Reshaping a nanobody against a Butyrivibrio DUF1836 protein

An aspartate, set in a loop between a proline and an isoleucine, marks this site on a DUF1836 domain-containing protein from Butyrivibrio. Every structure and binding effect described here is computed, not measured.

The target, possibly a single domain of the protein: MNNITENFRLPRYKEIPDIGLYLEQTVSYINNILSIIDISITSSMLSNYVKKGYVTHPVRKKYYPDQISYIIFIVIVKQVLSMENISALFSLQKSTYPLSVAYDFFCSKLEKTLSEIYEGNSDFATSPVQFPFEKKIINSVITTTAQIIYLNDCFKNLISDSPIS

The starting nanobody: EVQLVESGGGLVQPGGSLRLSCAASGFTYTDYRDHWVRQAPGKGLEWIGRIDSDGDTYYAPSLKSLVTISRDNSKNTLYLQMNSLRAEDTATYYCVRRYDDDRGELHVHWGQGTTVTVSS

This is the structural model for those sequences.
């Protein structure tokens, strides 16, 4: 039950490799990070995100932090939002914050919100009234995403073991 | 001609420490980032970390407390210090230099790798 809070950590933007990863290397990198929350991506899914324009094309077949950070976000958040709404969120991010700032906020806030959920704290769900619209949206997305991660973990443990027996 | 040559690999016991070196030649020391990457047998590439030209370091979250990257600019040599080595640290270790040339083109050069085996 508590393994996620101890072992789940998203790479921050400057911790994402910027040496150029080929498609299969990118898939392996992302899946290694996300395996603890039972989320994965295939080469076909990643290629489709590029084909559909959700993620910019790799440079000479190599993926860099600008692609990898968006892919990590998509794979996690598609549990909550349609791809169309994710794309709208990317447009909002580009008009409000640099990618590295927005991505790092997402990572930090998701990890903190997960910890608060596992501790039984429910106050994370409320945004201050004076938050700008873009911050209210991303906080709501993060909260919903964290709850789904938590629920999936709960049901995984119910199926394999009875933590309340 | 750009060359990166790793050294310092070998057999080490669990719990031991090891320092890998990467000698760089054939280019200047401006606007670059040096990386360490490893590949365990039968596994994908694992990024360890980097050191930027200003000396700032960044590490994979899972390795942050176990490794230290440094560079000696006078010797044009990159180092990876690894402590508390475990069997899962057995891998081929590569140094990688990323830079932009004077036309703004991105270049990434890999060394040939040095093998570290952690075994009792």
């Amino acid at each position: 039950m508590n393994n996620i809070t101890e072992n789940f950590r998203l790479p921050r933007y400057k911790e994402i490799p910027d040496i150029g990863l080929y498609l299969e290397q990118t898939v392996s990198y992302i899946n290694n990070i996300l395996s603890i929350i039972d989320i994965s991506i295939t080469s076909s899914m990643l290629s489709n995100y590029v084909k559909k324009g959700y993620v910019t094309h790799p440079v000479r077949k190599k993926y860099y932090p600008d692609q990898i950070s968006y892919i990590i976000f998509i794979v996690i958040v598609k549990q909550v939002l349609s791809m169309e709404n994710i794309s709208a969120l990317f447009s909002l991010q580009k008009s409000t914050y640099p990618l590295s700032v927005a991505y790092d906020f997402f990572c930090s806030k998701l990890e903190k919100t997960l910890s608060e959920i596992y501790e039984g704290n429910s106050d994370f769900a409320t945004s201050p009234v004076q938050f700008p619209f873009e911050k209210k949206i991303i906080n709501s997305v993060i909260t919903t995403t964290a709850q789904i991660i938590y629920l999936n973990d709960c049901f995984k443990n119910l199926i394999s073991d009875s933590p309340i027996s | 001609e750009v060359q990166l040559v790793e050294s310092g690999g070998g057999l080490v016991q669990p719990g031991g420490s090891l320092r890998l070196s990467c000698a760089a030649s054939g280019f200047t020391y401006t606007d670059y980032r040096d990386h360490w990457v490893r590949q365990a047998p039968g596994k994908g590439l694992e990024w360890i970390g980097r050191i930027d030209s200003d000396g700032d370091t960044y590490y994979a979250p899972s390795l942050k407390s176990l490794v230290t990257i440094s560079r000696d600019n006078s010797k044009n040599t990159l180092y990876l210090q690894m402590n508390s080595l475990r069997a899962e640290d057995t891998a081929t270790y590569y140094c990688v230099r990323r830079y932009d040339d004077d036309r703004g083109e991105l270049h990434v050069h890999w060394g040939q790798g040095t093998t570290v085996t952690v075994s009792s």

Numbering is sequential along each chain, not by an antibody scheme, and mutations are always in the binder. At the start, that aspartate, target D18, meets binder R33 and H35 in CDR1, R50 in CDR2 and R98 in CDR3. Its neighbour, target I19, lies against binder H35, V96, V108 and W110. Each variant is built on the current lead and compared with it.

What does R33K+H35Y do in CDR1?

Result: By the model, the variant is less likely to bind. Binder R33 forms a salt bridge with target D18, while binder H35 hydrogen-bonds to that aspartate and touches target I19. The variant has no reliable pose. Lysine keeps the charge, so its different geometry or tyrosine's bulk may be responsible.

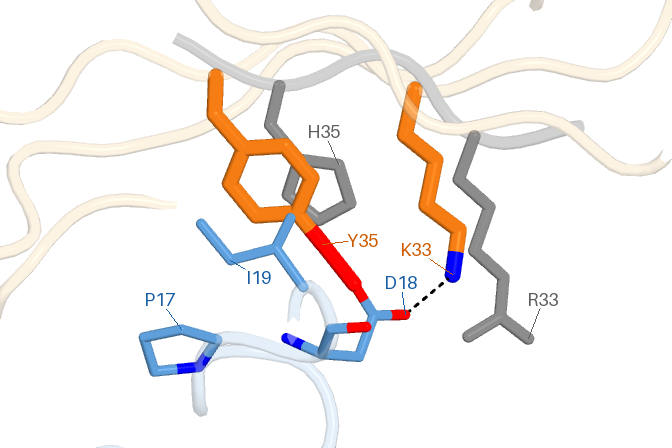
R33K+H35Y, with old side chains gray, new ones orange, and target P17, D18 and I19 blue. The close-ups each come from a single predicted structure, whose polar contacts are dashed; the description keeps to bonds found in a majority of the models.

How does R98Y+V108Y fare in CDR3?

Result: Predicted binding becomes less likely. Binder R98 rests on target D18 and hydrogen-bonds to its backbone, and binder V108 covers target I19. The tyrosines cannot be placed confidently; their rings may crowd this loop.

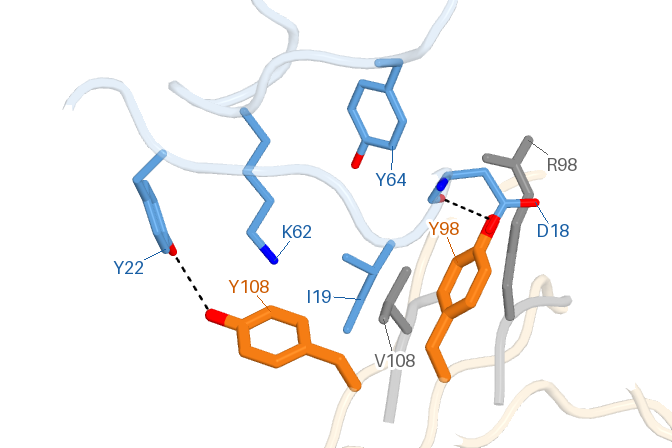
R98Y+V108Y with target D18, I19, Y22, K62 and Y64.

What follows from Y58R+Y59G in CDR2?

Result: The model rates it less likely to bind and leaves its pose uncertain. Binder Y58 lies against target K14, whereas binder Y59 only grazes target E15. Arginine might repel the lysine, or glycine might loosen the backbone.

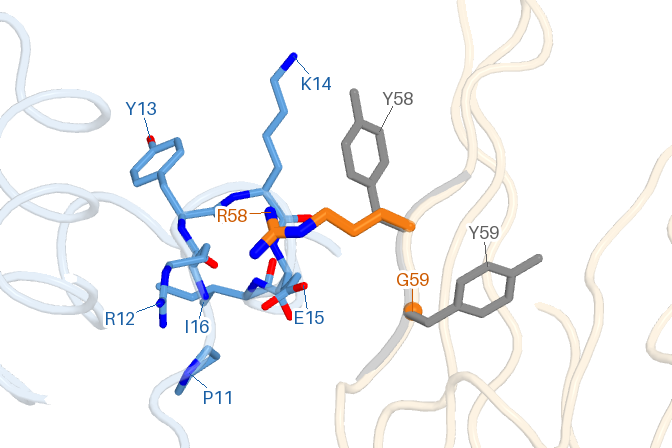
Y58R+Y59G laid onto the earlier pose, beside target residues P11 through I16.

What happens with R103S+L106P in CDR3?

Result: This variant is predicted to be more likely to bind and becomes the current lead. Binder position 103 makes no lasting contact either way, and proline only brushes target Y64, where leucine sat closely. Elsewhere, binder E105 gains a salt bridge with target R60, while binder R50 loses its bridge to target D18. Proline may shape CDR3 favourably, though neither mutation is tested alone.

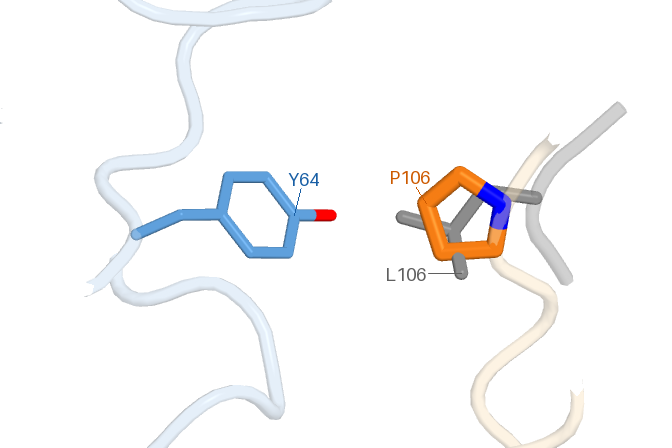
L106P beside target Y64.

What about Y29F+D100I, in CDR1 and CDR3?

Result: Binding is far less likely, by the model, and no trustworthy pose emerges. Neither original residue steadily touches the target, so the contacts do not explain this.

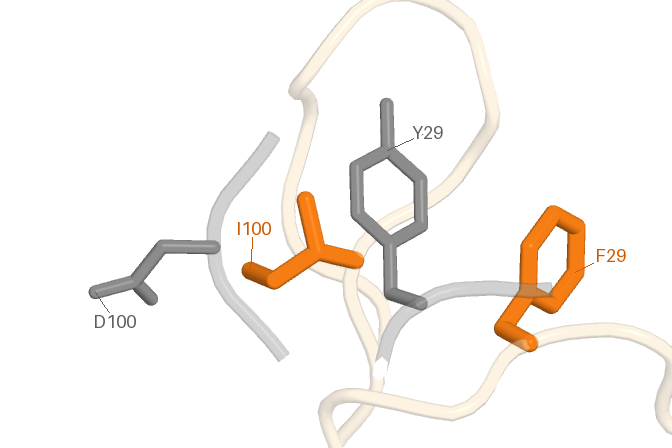
Y29F+D100I, with no target residue close enough to draw.

How does R50G+Y58G+V96L compare?

Result: The computed likelihood of binding drops sharply. In the current lead, binder R50 hydrogen-bonds to the backbone of target K14, binder Y58 leans on target K14 and E15, and binder V96 in CDR3 meets target I19. The new arrangement is uncertain, but the glycines remove contacting side chains and leucine may overfill its space.

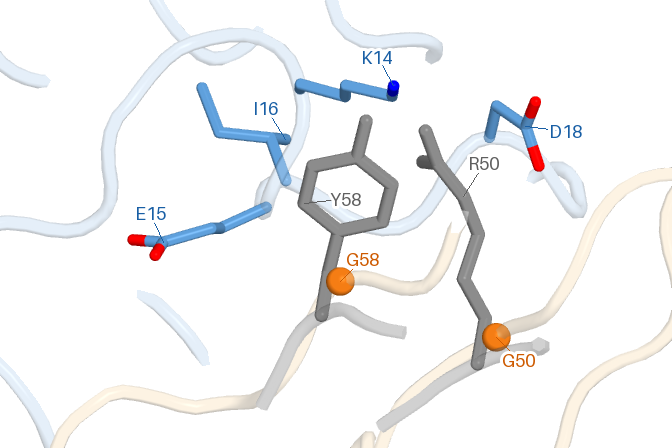
R50G+Y58G with target K14, E15, I16 and D18.

What does D52E+Y59F do in CDR2?

Result: The model finds it more likely to bind, and both mutations carry forward. Neither acid at binder position 52 holds a target contact, and phenylalanine skims target E15 just as tyrosine did. Binder Y58 loses its contact with that glutamate. Nothing in these contacts accounts for the gain.

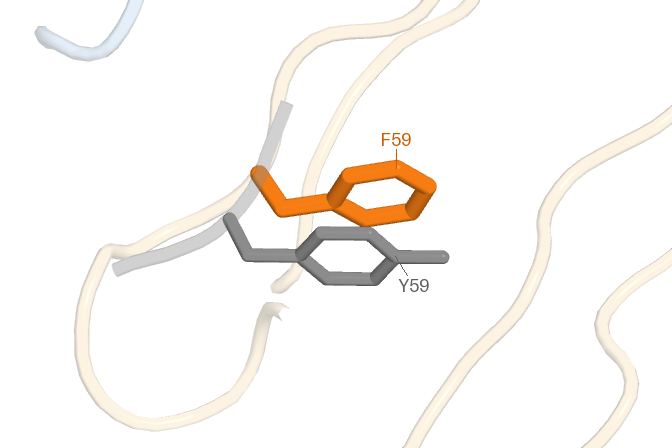
Y59F, with no target residue near enough to show.

What comes of V96L+E105Q+V108Y in CDR3?

Result: It is much less likely to bind, according to the model, which cannot settle on a pose. Both binder valines lie against target I19, and binder E105 pairs with target R60. Glutamine gives up that charge attraction, and the larger replacements for valine may fit poorly around the isoleucine.

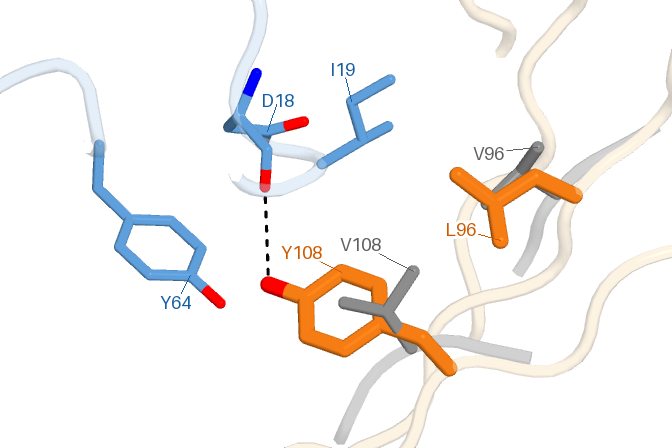
V96L+V108Y with target D18, I19 and Y64.

How does R50Y+R98Y+E105W fare?

Result: Predicted binding is far less likely. In the current lead, binder R50 and R98 both form salt bridges with target D18 and hydrogen-bond to the target backbone, while binder E105 bridges to target R60. Aromatic rings cannot reproduce those charge pairs, which may be why no dependable pose appears.

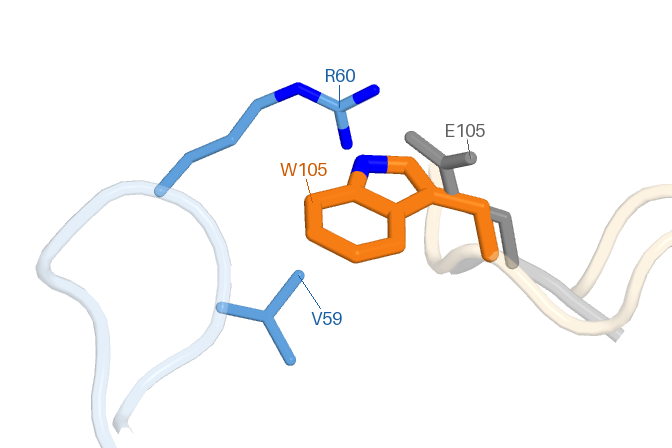
E105W laid onto the earlier pose, near target V59 and R60.

What happens with D56S+P106L?

Result: The modelled chance of binding falls steeply, with the pose unresolved. Binder D56 in CDR2 has no stable target contact, while binder P106 now rests on target Y64. Returning to leucine may cost CDR3 useful rigidity, though this pair does not isolate that effect.

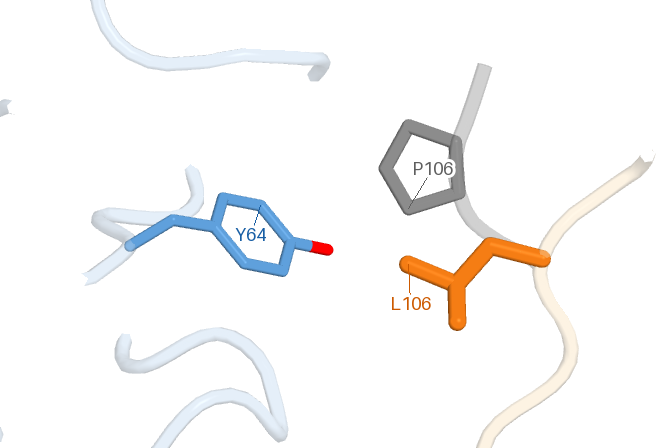
P106L beside target Y64.

What about R33N+R98Y?

Result: The model judges it much less likely to bind and offers no reliable placement. Both binder arginines form salt bridges with target D18. Asparagine is short and neutral and tyrosine is bulky, so the aspartate may be left poorly matched in charge and shape.

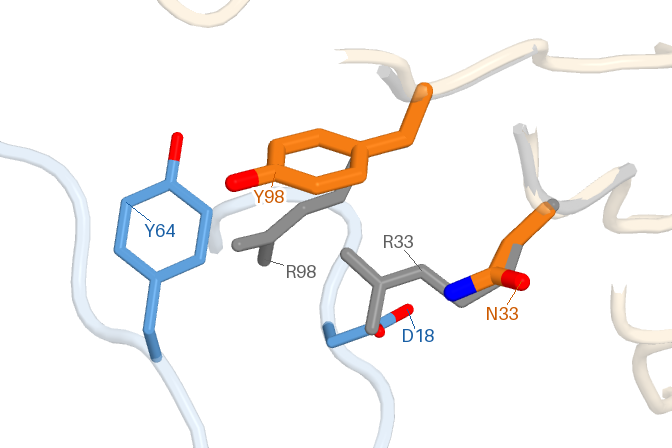
R33N+R98Y laid onto the earlier pose, with target D18 and Y64.

What does R50Q+E52Y do in CDR2?

Result: Binding becomes far less likely in the prediction, and the pose is uncertain. Binder E52 has no steady partner. Binder R50, despite lying near the like charge of target K14, bonds to its backbone and pairs with target D18. Glutamine can donate hydrogen bonds, but its missing charge may matter.

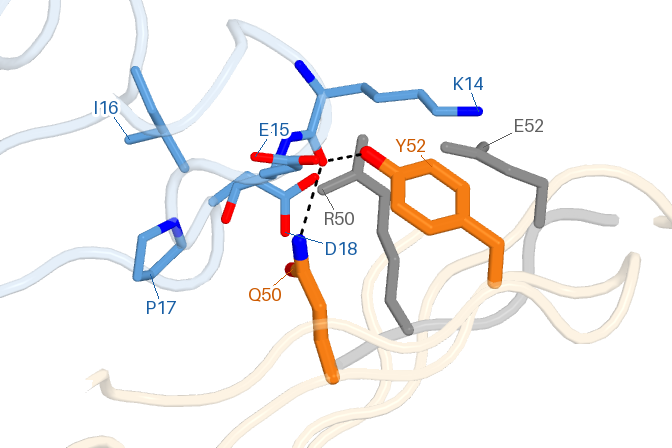
R50Q+E52Y with target residues K14 through D18.

How does H35Y+F59R compare?

Result: By the model, it is much less likely to bind. Binder H35 engages target D18 and I19, whereas binder F59 hardly reaches target E15. As in the earlier variant containing H35Y, no convincing pose forms, suggesting that tyrosine is too large here.

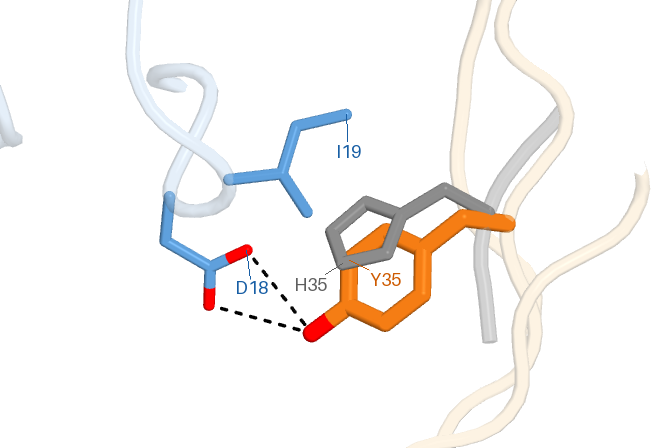
H35Y beside target D18 and I19.

What follows from D56S+R98S+D102E?

Result: The variant is far more likely to bind, by the model, and becomes the current lead. Binder S98 gives up arginine's contacts with target D18, and binder positions 56 and 102 still lack steady partners. Binder R50 now also presses against target D18, and binder P106 reaches target V59. Meanwhile, binder H35 loses its hydrogen bond to the aspartate, and binder V96 leaves target I19. A small residue at position 98 may let the interface resettle, but the gain belongs to the combination.

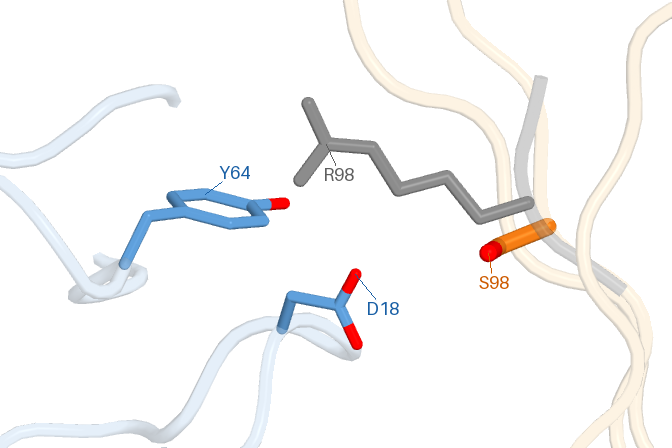
R98S with target D18 and Y64.

What comes of H35R+R50N+E105S?

Result: Computed binding is far less likely, with no credible pose. Arginine puts a charge where binder H35 meets nonpolar target I19. The other mutations remove the charges that pair with target D18 and R60. Any of these could contribute.

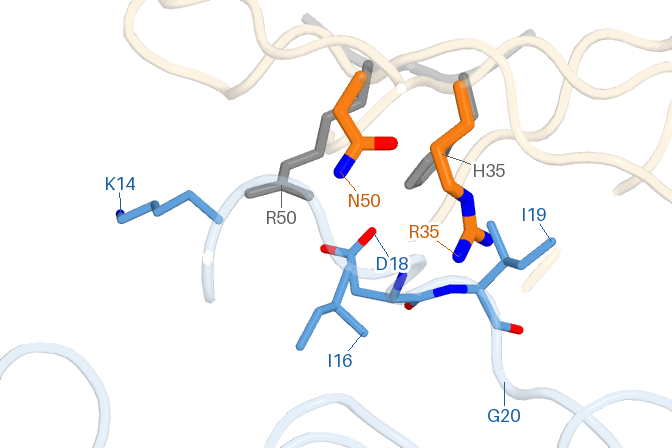
H35R+R50N laid onto the earlier pose, with target K14, I16, D18, I19 and G20.

What does E105S+P106L do in CDR3?

Result: The model makes it much less likely to bind. Serine loses the salt bridge with target R60. Leucine keeps contact with target Y64, but lacks proline's contact with target V59 and its backbone hydrogen bond to target R60. The weaker hold on this loop plausibly explains the drop.

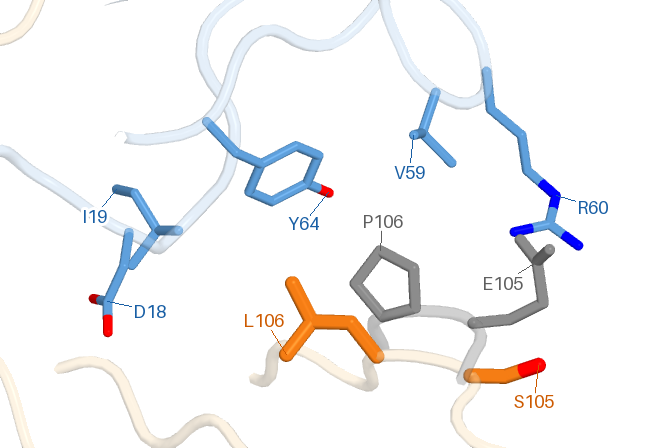
E105S+P106L with target D18, I19, V59, R60 and Y64.

How does P106D+V108E fare?

Result: Its predicted likelihood of binding is far lower. Binder D106 retains the backbone hydrogen bond to target R60 and contact with target Y64, but loses target V59. Binder position 108 trades a light touch on target I19 for a salt bridge with target K62, and binder H35 and V96 gain contacts with target D18 and I19, respectively. The cost of placing acids near nonpolar surface, or of losing proline's rigidity, may outweigh these additions.

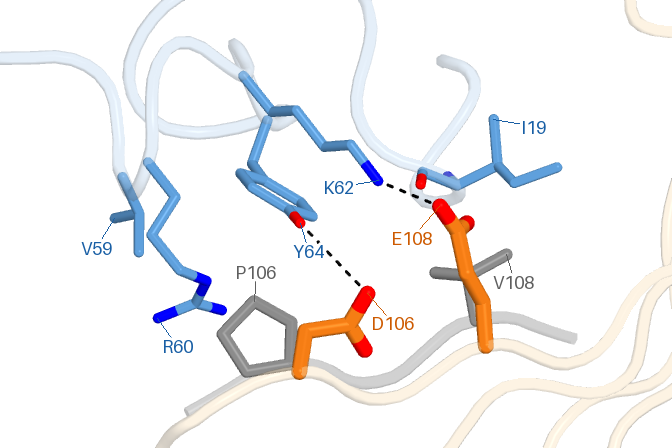
P106D+V108E with target I19, V59, R60, K62 and Y64.

What happens with R50E+P106S?

Result: Binding is much less likely, by the model, and the placement is unreliable. Glutamate reverses the charge facing target D18, probably causing repulsion. Serine removes the ring that fits against target V59 and Y64.

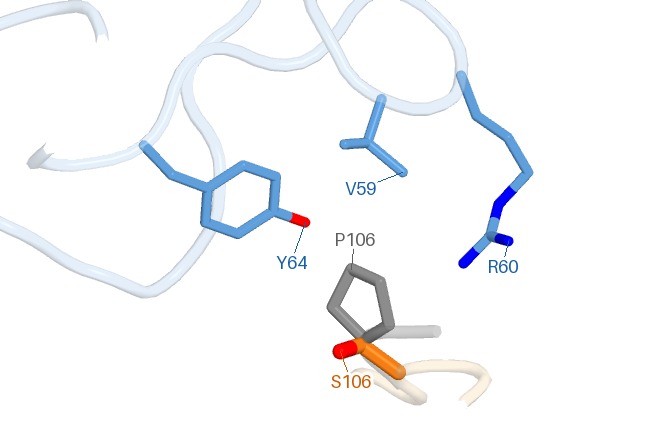
P106S laid onto the earlier pose, with target V59, R60 and Y64.

The best design overall carries D52E+D56S+Y59F+R98S+D102E+R103S+L106P. The model rates it far more likely to bind than the starting nanobody and predicts its interface confidently.

Its sequence: EVQLVESGGGLVQPGGSLRLSCAASGFTYTDYRDHWVRQAPGKGLEWIGRIESDGSTYFAPSLKSLVTISRDNSKNTLYLQMNSLRAEDTATYYCVRSYDDESGEPHVHWGQGTTVTVSS

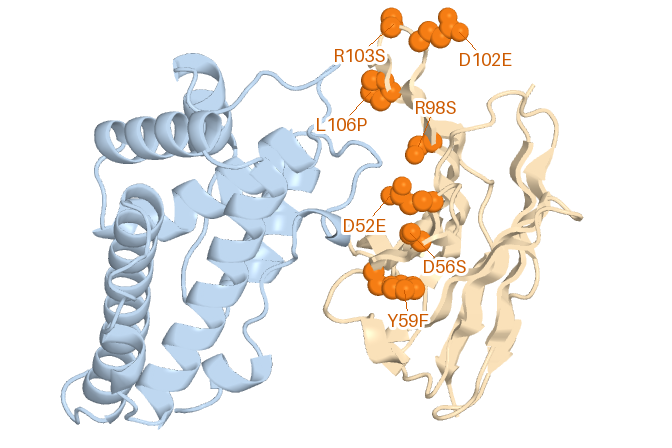
The final complex, with the target pale blue, the binder pale orange and side chains that differ from the start as orange spheres.

The predictions favour arginines at binder positions 33 and 50 to pair with target D18, with the latter also bonding to the backbone of target K14. Target I19 is covered by the rings of binder H35, W47 and W110. Alongside, binder Y58 meets target K14, framework P61 rests on target R9, P11 and E15, and framework K64 pairs with target E15. On the other target loop, the predictions favour an acid at binder position 105 for target R60 and proline at 106 against target V59 and Y64.

They disfavour variants that remove the charges at binder positions 33, 50 or 105, add bulk at 35, 96 or 108, put an acid at 108, or replace P106. At binder position 98, serine is accommodated, while every variant with tyrosine fares worse. Because the mutations all come in groups, these preferences for single positions remain inferences.